The starting design was a nanobody modelled against a mostly helical patch on a glutaredoxin domain-containing protein from Chloracidobacterium.

Target sequence: MLDEAVYIYDDGEREAEVSRLRAFFMGLGADFKVVNVTEDEAARQLVAKWADNASAAFPIVRIGEKIRAVFFNATPDMLAPAYAPGVGAALTGQPVTVYSAGWCPDCRHLESYLDDAGATYDKIDIERIAGAPEQIIEWSGGRRVVPTVKIGAAALLFNPGPQALGRLLGF

Starting nanobody: EVQLVESGGGLVQPGRSLTLSCAASGSITSFLAMGWYRQAPGKQRELVAAINRTIISYADSVKGRFTISRDNAKNSIYLQMNSLRPEDTALYYCARLTATGFGNAYWGQGTQVTVSS

Predicted complex (target, then binder):
Amino acid sequence: MLDEAVYIYDDGEREAEVSRLRAFFMGLGADFKVVNVTEDEAARQLVAKWADNASAAFPIVRIGEKIRAVFFNATPDMLAPAYAPGVGAALTGQPVTVYSAGWCPDCRHLESYLDDAGATYDKIDIERIAGAPEQIIEWSGGRRVVPTVKIGAAALLFNPGPQALGRLLGF
Amino acid sequence: EVQLVESGGGLVQPGRSLTLSCAASGSITSFLAMGWYRQAPGKQRELVAAINRTIISYADSVKGRFTISRDNAKNSIYLQMNSLRPEDTALYYCARLTATGFGNAYWGQGTQVTVSS
């Protein structure tokens, strides 16, 4: 994750929150950009695909040029588990949905990890549920990625490593 | 332990310039990231400008007007503030930015900048 591009999206109304995120990524040595969506139509359209009410979701943190993760109402505490074990605040109590396919080895690996950890999650088979492939393609910016994990209103993760997912969920 | 001391603040008219300095009591060559914060009365501290080994980052409100720089030989960082506005009035702080204590920034005593007619 440290070598992944980072984008921080806002509408200019979240200066204190964005300051904390900028300080966090500066301290990590990460390369990041702050994008004001009122000045960037492509960014505004992208954010709208992730969040129905983007103004309620800012600041939004995207990790990766090929979108690997998106965090909403993002805080350094929320993000820290993605970068190190035993730090930050886990996304406990959030509903977890795994978009999956039967042919997918990474899906089986992730699901086995969650099952062994005693996690509760809903599973959506993208080959059986109408609209599911289109949804994950829209979120990822054009890729059909499995597994795709939705953690409540807090995060979207595209083929996350099981260990990183476990840290975010508090395992 | 390294201490950070800010200087260069003052009272200036709108449209004028100031240079803030932050001197360290020891070497800063091992610091990954440093920055300038400001706090106006009744507001939260805001990261105005930051510099690490690879990038510089500015708050939108100061882009194009403020420039951060770093001089490892003098153990100092600087903030050149041009085209100052009344809304730049604040107490300005220098800080080391670290990832180890999530949200831990070292705060100096600060230097007051007042932009007023």

Residues are numbered sequentially along each chain, without an antibody numbering scheme. The target's M26 lay in the middle of the site, surrounded by the nanobody's A33 from CDR1, A50, N52 and I55 from CDR2, and L97 from CDR3. Nearby, the target's R22 formed hydrogen bonds with the binder's S57 and the backbone of its L47.

On one flank, framework residue Q44 hydrogen-bonded to target R20, while its neighbour E46 sat near the like charge of target E15. On the other, CDR3 placed A99 against target L28, and F102 against target P76, D77 and A80.

All structures and binding effects here are computational predictions, with no experimental measurements behind them. Each candidate was made from, and compared with, the best design up to that point, called the parent.

## Candidate 1: S57N

The CDR2 substitution S57N was predicted to diminish binding. Serine had rested against target F32 and hydrogen-bonded to target R22 through both backbone and side chain. With asparagine, the nanobody could not be placed reliably, which suggests that the larger amide was a poor stand-in for the compact hydroxyl.

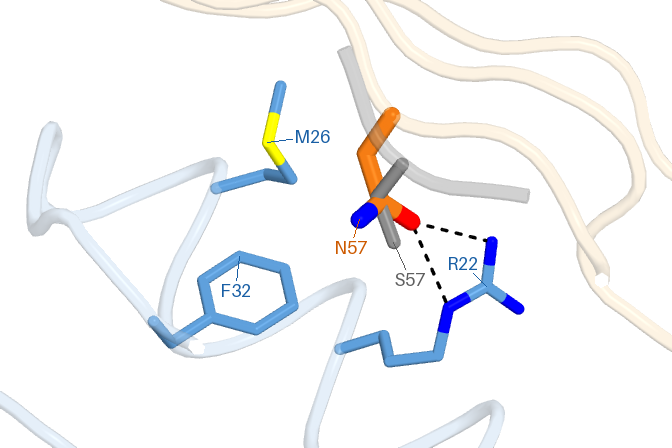
S57N beside target R22, M26 and F32, with the old side chain in gray, the new one in orange and target residues in blue. Each close-up shows one of several predicted models, with close polar atoms joined by dashes; the description keeps to bonds found in a majority of the models.

## Candidate 2: A59S

With A59S, also in CDR2, predicted binding was reduced. Alanine only grazed target R22, and serine did the same. The added hydroxyl found no hydrogen-bond partner on the target, but the contacts offered no clear reason for the decline.

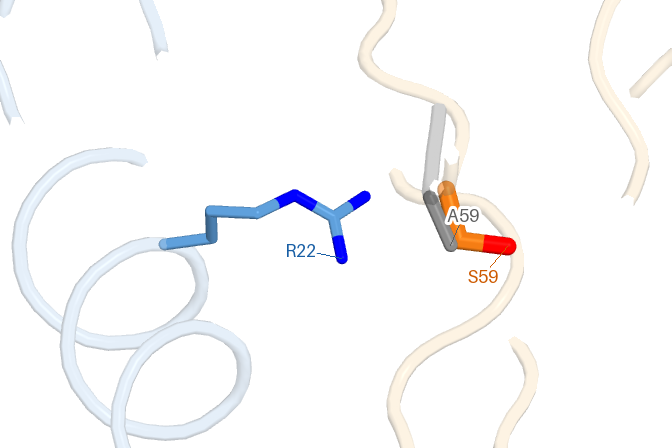
A59S and the target's R22.

## Candidate 3: S57R

The S57R variant was predicted to bind far more weakly. No dependable binding arrangement emerged once serine, with its hydrogen bonds to target R22, was replaced. A long, positively charged side chain would plausibly both crowd this spot and repel the target's arginine.

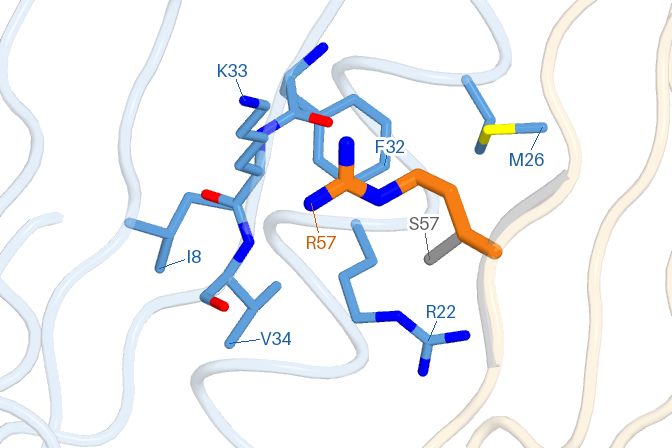
S57R laid onto the parent's pose, with target I8, R22, M26, F32, K33 and V34.

## Candidate 4: A59W

The modelled interface deteriorated sharply with A59W. The original alanine made only glancing contact with target R22, yet tryptophan left the nanobody's placement uncertain. There may have been too little room for an indole ring: a residue that contributes little contact does not necessarily have free space around it.

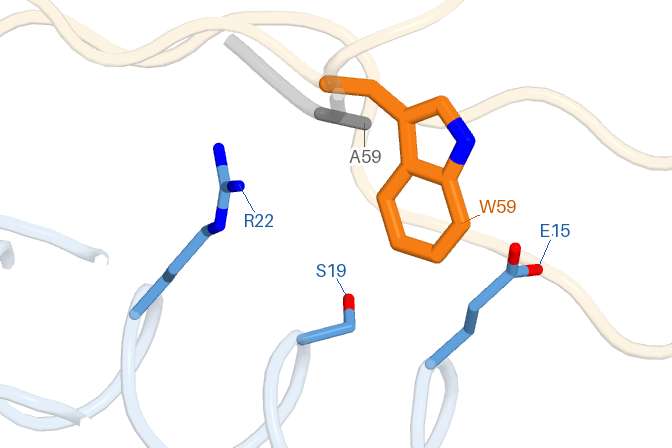
A59W with target E15, S19 and R22.

## Candidate 5: N52F

N52F, in CDR2, greatly reduced predicted binding. Asparagine had lain against target M26 and hydrogen-bonded to its backbone, whereas the phenylalanine variant gave no trustworthy complex. Aromatic rings often pair well with methionine, but this side chain cannot supply that hydrogen bond, and its bulk may have added to the cost.

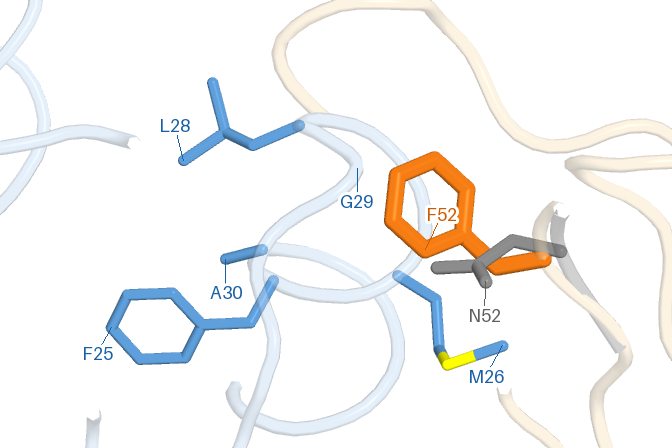
N52F overlaid on the parent's pose, among target F25, M26, L28, G29 and A30.

## Candidate 6: N52V

The nanobody carrying N52V was predicted to bind much worse, and its position on the target was unresolved. Valine is close to asparagine in size, so bulk alone is an unlikely explanation. Like phenylalanine, it lacks a polar group to bond with the backbone of target M26, which points to the amide as the important feature.

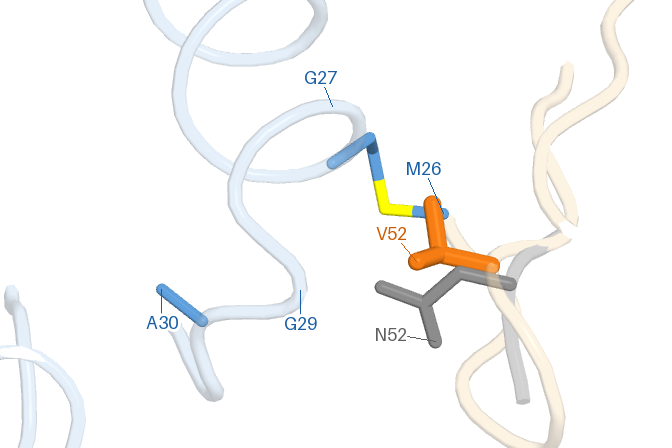
N52V placed on the parent's pose, near target M26, G27, G29 and A30.

## Candidate 7: N52Y

Predicted binding fell steeply with N52Y. Again, no reliable arrangement replaced the one in which asparagine held the backbone of target M26. Tyrosine can donate a hydrogen bond, but its hydroxyl sits at the far end of a rigid ring, probably well beyond the spot the amide occupied.

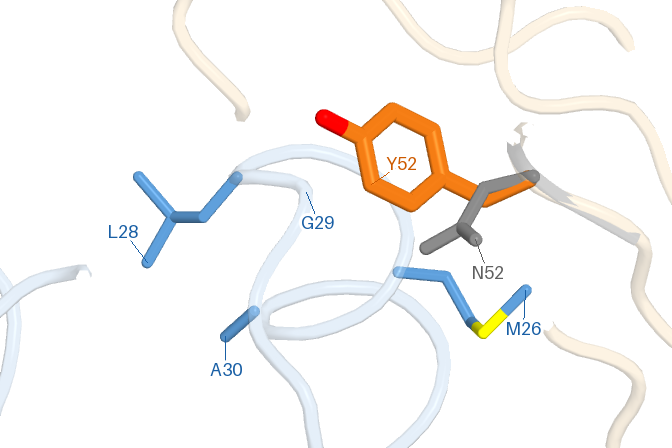
N52Y superimposed on the parent's pose, with target M26, L28, G29 and A30.

## Candidate 8: I55F

I55F, in CDR2, was predicted to boost binding. Isoleucine had touched target M26 and F32; phenylalanine kept both and also reached A30 and D31 in the loop following the target's helix. Its flat ring appears to have covered this surface more fully, although the binder's F102 lost contact with target D77. The I55F variant became the parent.

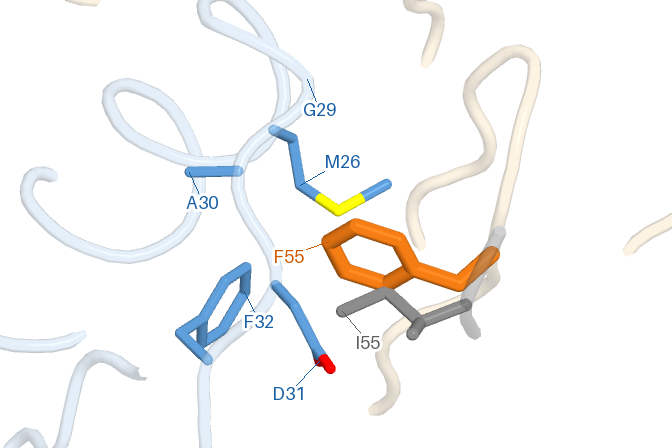
I55F alongside target M26, G29, A30, D31 and F32.

## Candidate 9: Y58E

Y58E left predicted binding essentially unchanged. A glutamate in this part of CDR2 might have paired with target R22, but it merely brushed that residue, as tyrosine had, and formed no salt bridge. The substitution was not kept.

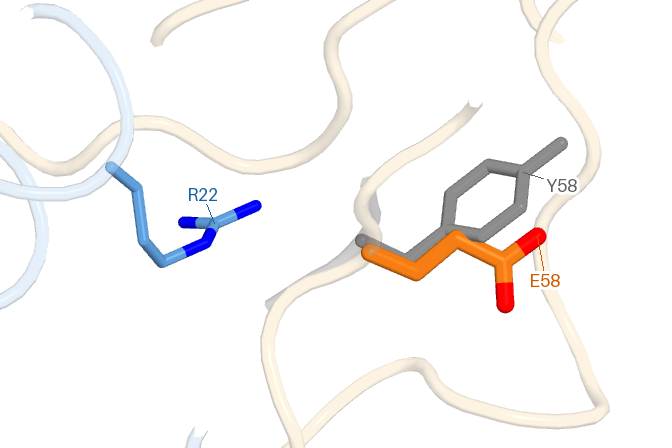
Y58E shown with target R22.

## Candidate 10: S57D

With S57D, the nanobody was predicted to bind more weakly. Aspartate formed a salt bridge with target R22 and preserved the contacts serine made with target M26 and F32 in this parent. The backbone of the binder's Y58 also gained a hydrogen bond to R22.

However, serine's own hydrogen bonds to R22 disappeared, and framework residues Q44, E46 and L47 lost their proximity to target A16, E15 and S19, respectively. The new charge pair may have come at the price of a shifted fit.

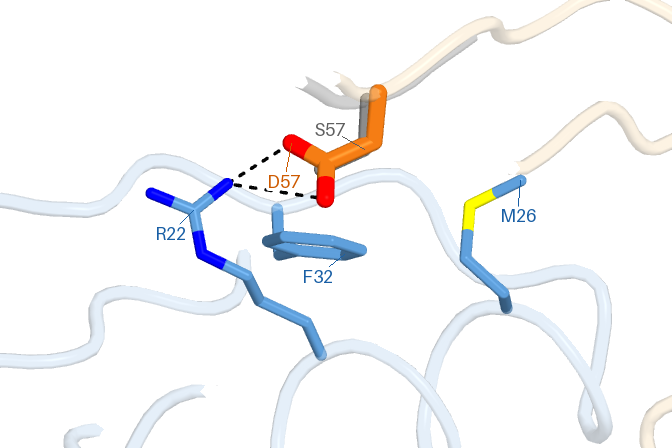
S57D with the target's R22, M26 and F32.

## Candidate 11: T100P

The modelled interface improved with T100P in CDR3. Threonine had made no consistent contact with the target, whereas proline settled against its F24 and A80. The binder's F102 also picked up target L28 and A84. Proline's nonpolar ring suits such a hydrophobic patch, and its restricted backbone may have steadied the loop. T100P was carried forward with I55F.

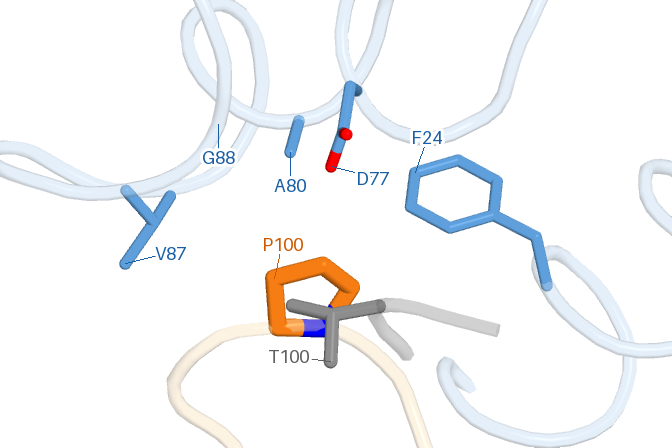
T100P and target F24, D77, A80, V87 and G88.

## Candidate 12: A50G

The A50G variant was predicted to bind more tightly. Removing this CDR2 methyl group reduced direct packing against target M26 to a light touch. Elsewhere, binder P100 gained target V87, while binder L47 and L97 lost contact with target S19 and A23, respectively.

These changes do not readily explain the gain, though extra room beside M26 might have let the surfaces settle more comfortably. A50G joined I55F and T100P in the parent.

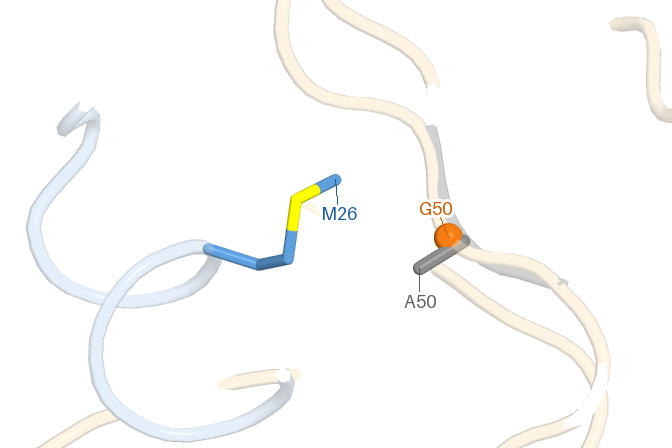
A50G next to target M26.

## Candidate 13: L32V

The binder's L32V, in CDR1, made no appreciable difference to predicted binding. Leucine had pressed against target G29, while the shorter valine skimmed the target from M26 through G29. That close contact seems to have mattered little, and the parent kept its leucine.

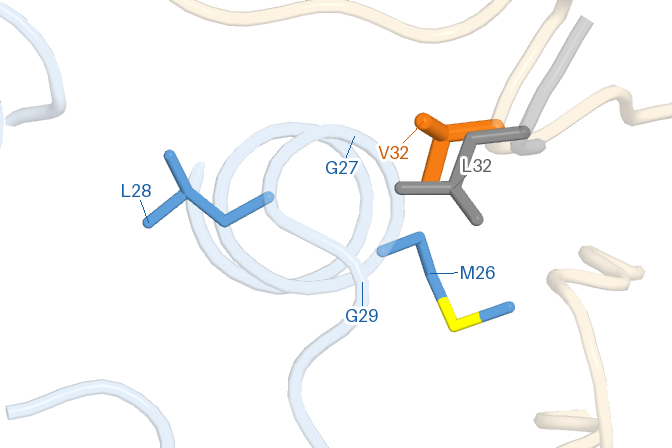
The binder's L32V with target M26, G27, L28 and G29.

## Candidate 14: F55W

Predicted binding was reduced by F55W. Tryptophan met the same target residues as phenylalanine did in this parent, namely M26, D31 and F32, so the contacts alone did not account for the loss. With isoleucine and tryptophan both behind phenylalanine, shape may matter more here than sheer hydrophobic size.

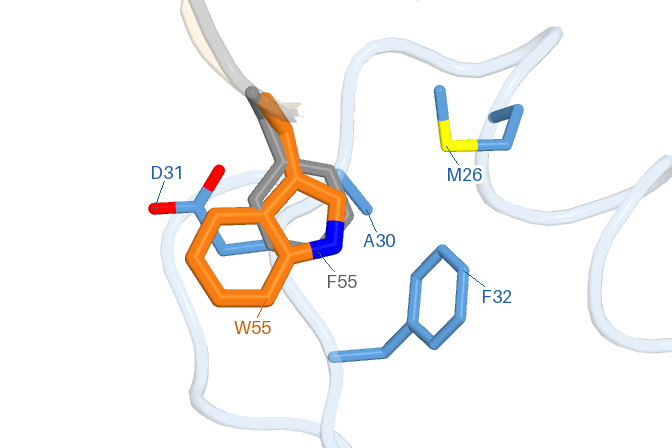
F55W beside target M26, A30, D31 and F32.

## Candidate 15: G50V

G50V was predicted to diminish binding severely. Glycine had sat just within reach of target M26, and with valine there was no convincing placement of the nanobody. The order at this position, glycine ahead of alanine and valine far behind glycine, suggests a tight space in which added carbons crowd the methionine.

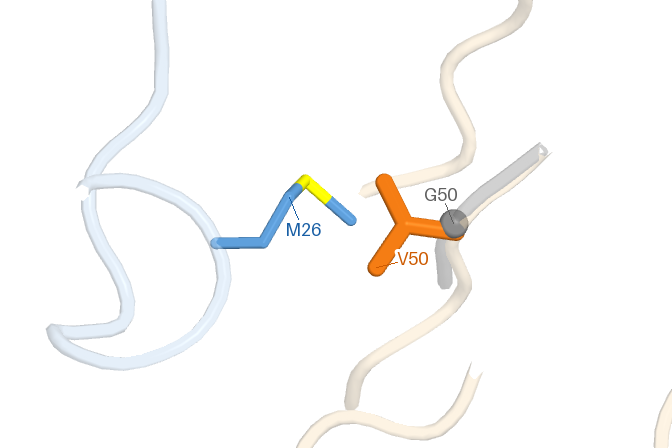
G50V laid onto the parent's pose, with target M26.

## Candidate 16: N52V

When N52V was made in the A50G/I55F/T100P parent, the modelled interface again deteriorated badly. Asparagine had still been hydrogen-bonded to the backbone of target M26, and valine once more left the complex poorly defined. The gains elsewhere apparently could not compensate for losing the amide.

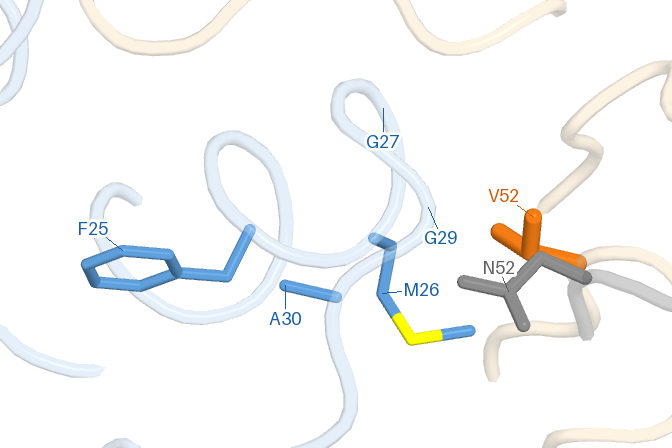
N52V overlaid on this parent's pose, with target F25, M26, G27, G29 and A30.

## Candidate 17: G101D

The CDR3 variant G101D was predicted to bind worse. Glycine had lightly touched target V87, and aspartate found no lasting partner. So faint a contact explains little by itself. Glycine may have allowed a backbone turn next to the binder's P100, or a charge may have been unwelcome near this nonpolar patch.

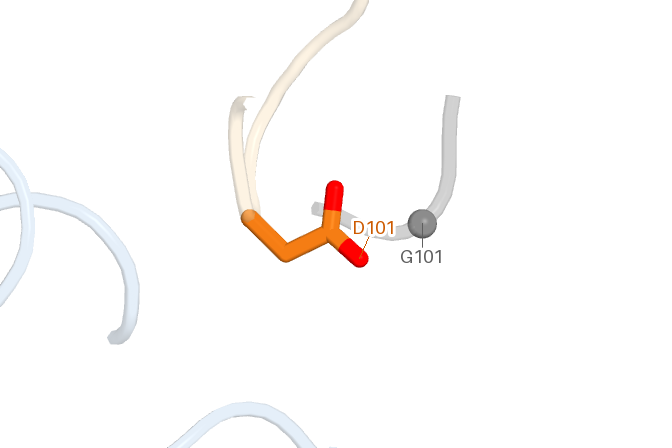
G101D with the parent laid onto the new pose, and no target residue close enough to be drawn.

## Candidate 18: Y58F

Predicted binding stayed about the same with Y58F. Both rings made only marginal contact with target R22, so the tyrosine hydroxyl appeared dispensable. The hydrogen bond from binder Q44 to target R20 was lost without an evident net penalty. The parent was retained.

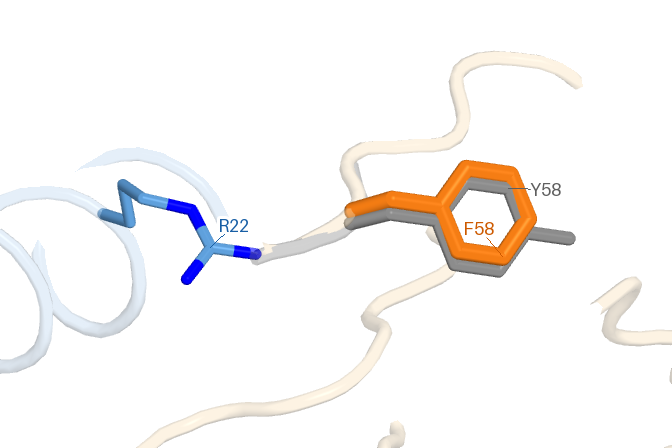
Y58F near the target's R22.

## The resulting design

The best design overall was A50G/I55F/T100P. It was predicted to bind far better than the starting nanobody, and its interface was modelled with confidence.

Final sequence: EVQLVESGGGLVQPGRSLTLSCAASGSITSFLAMGWYRQAPGKQRELVAGINRTFISYADSVKGRFTISRDNAKNSIYLQMNSLRPEDTALYYCARLTAPGFGNAYWGQGTQVTVSS

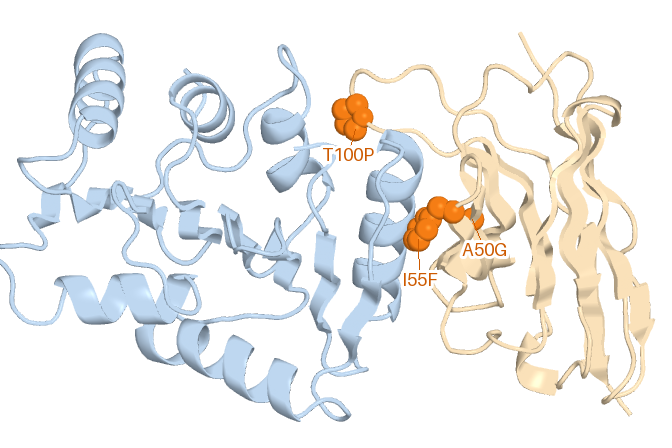
The whole final complex, with the target in pale blue, the binder in pale orange and the side chains that differ from the start as orange spheres.

## What this target wants from a binder

The predictions favored a binder that surrounds target M26 without crowding it. The binder's A33 and L97 supplied nonpolar contact, glycine did best at position 50, and phenylalanine at 55 spanned target M26, D31 and F32. Asparagine was strongly preferred at 52, probably for its hydrogen bond to the target backbone.

At target R22, the preference was for a small, hydrogen-bonding serine at binder position 57, accompanied by the backbone of L47 and by alanine at 59. In CDR3, the predictions favored proline at 100 against target F24, A80 and V87, followed by glycine at 101, while the binder's A99 and F102 covered target L28. Binder positions 32 and 58 tolerated the substitutions tried.

The predictions argued most strongly against valine at 50, valine or an aromatic ring at 52, arginine at 57 and tryptophan at 59. They also disfavored tryptophan at 55, asparagine at 57, serine at 59, and aspartate at either 101 or 57, even though the latter formed a salt bridge with the target.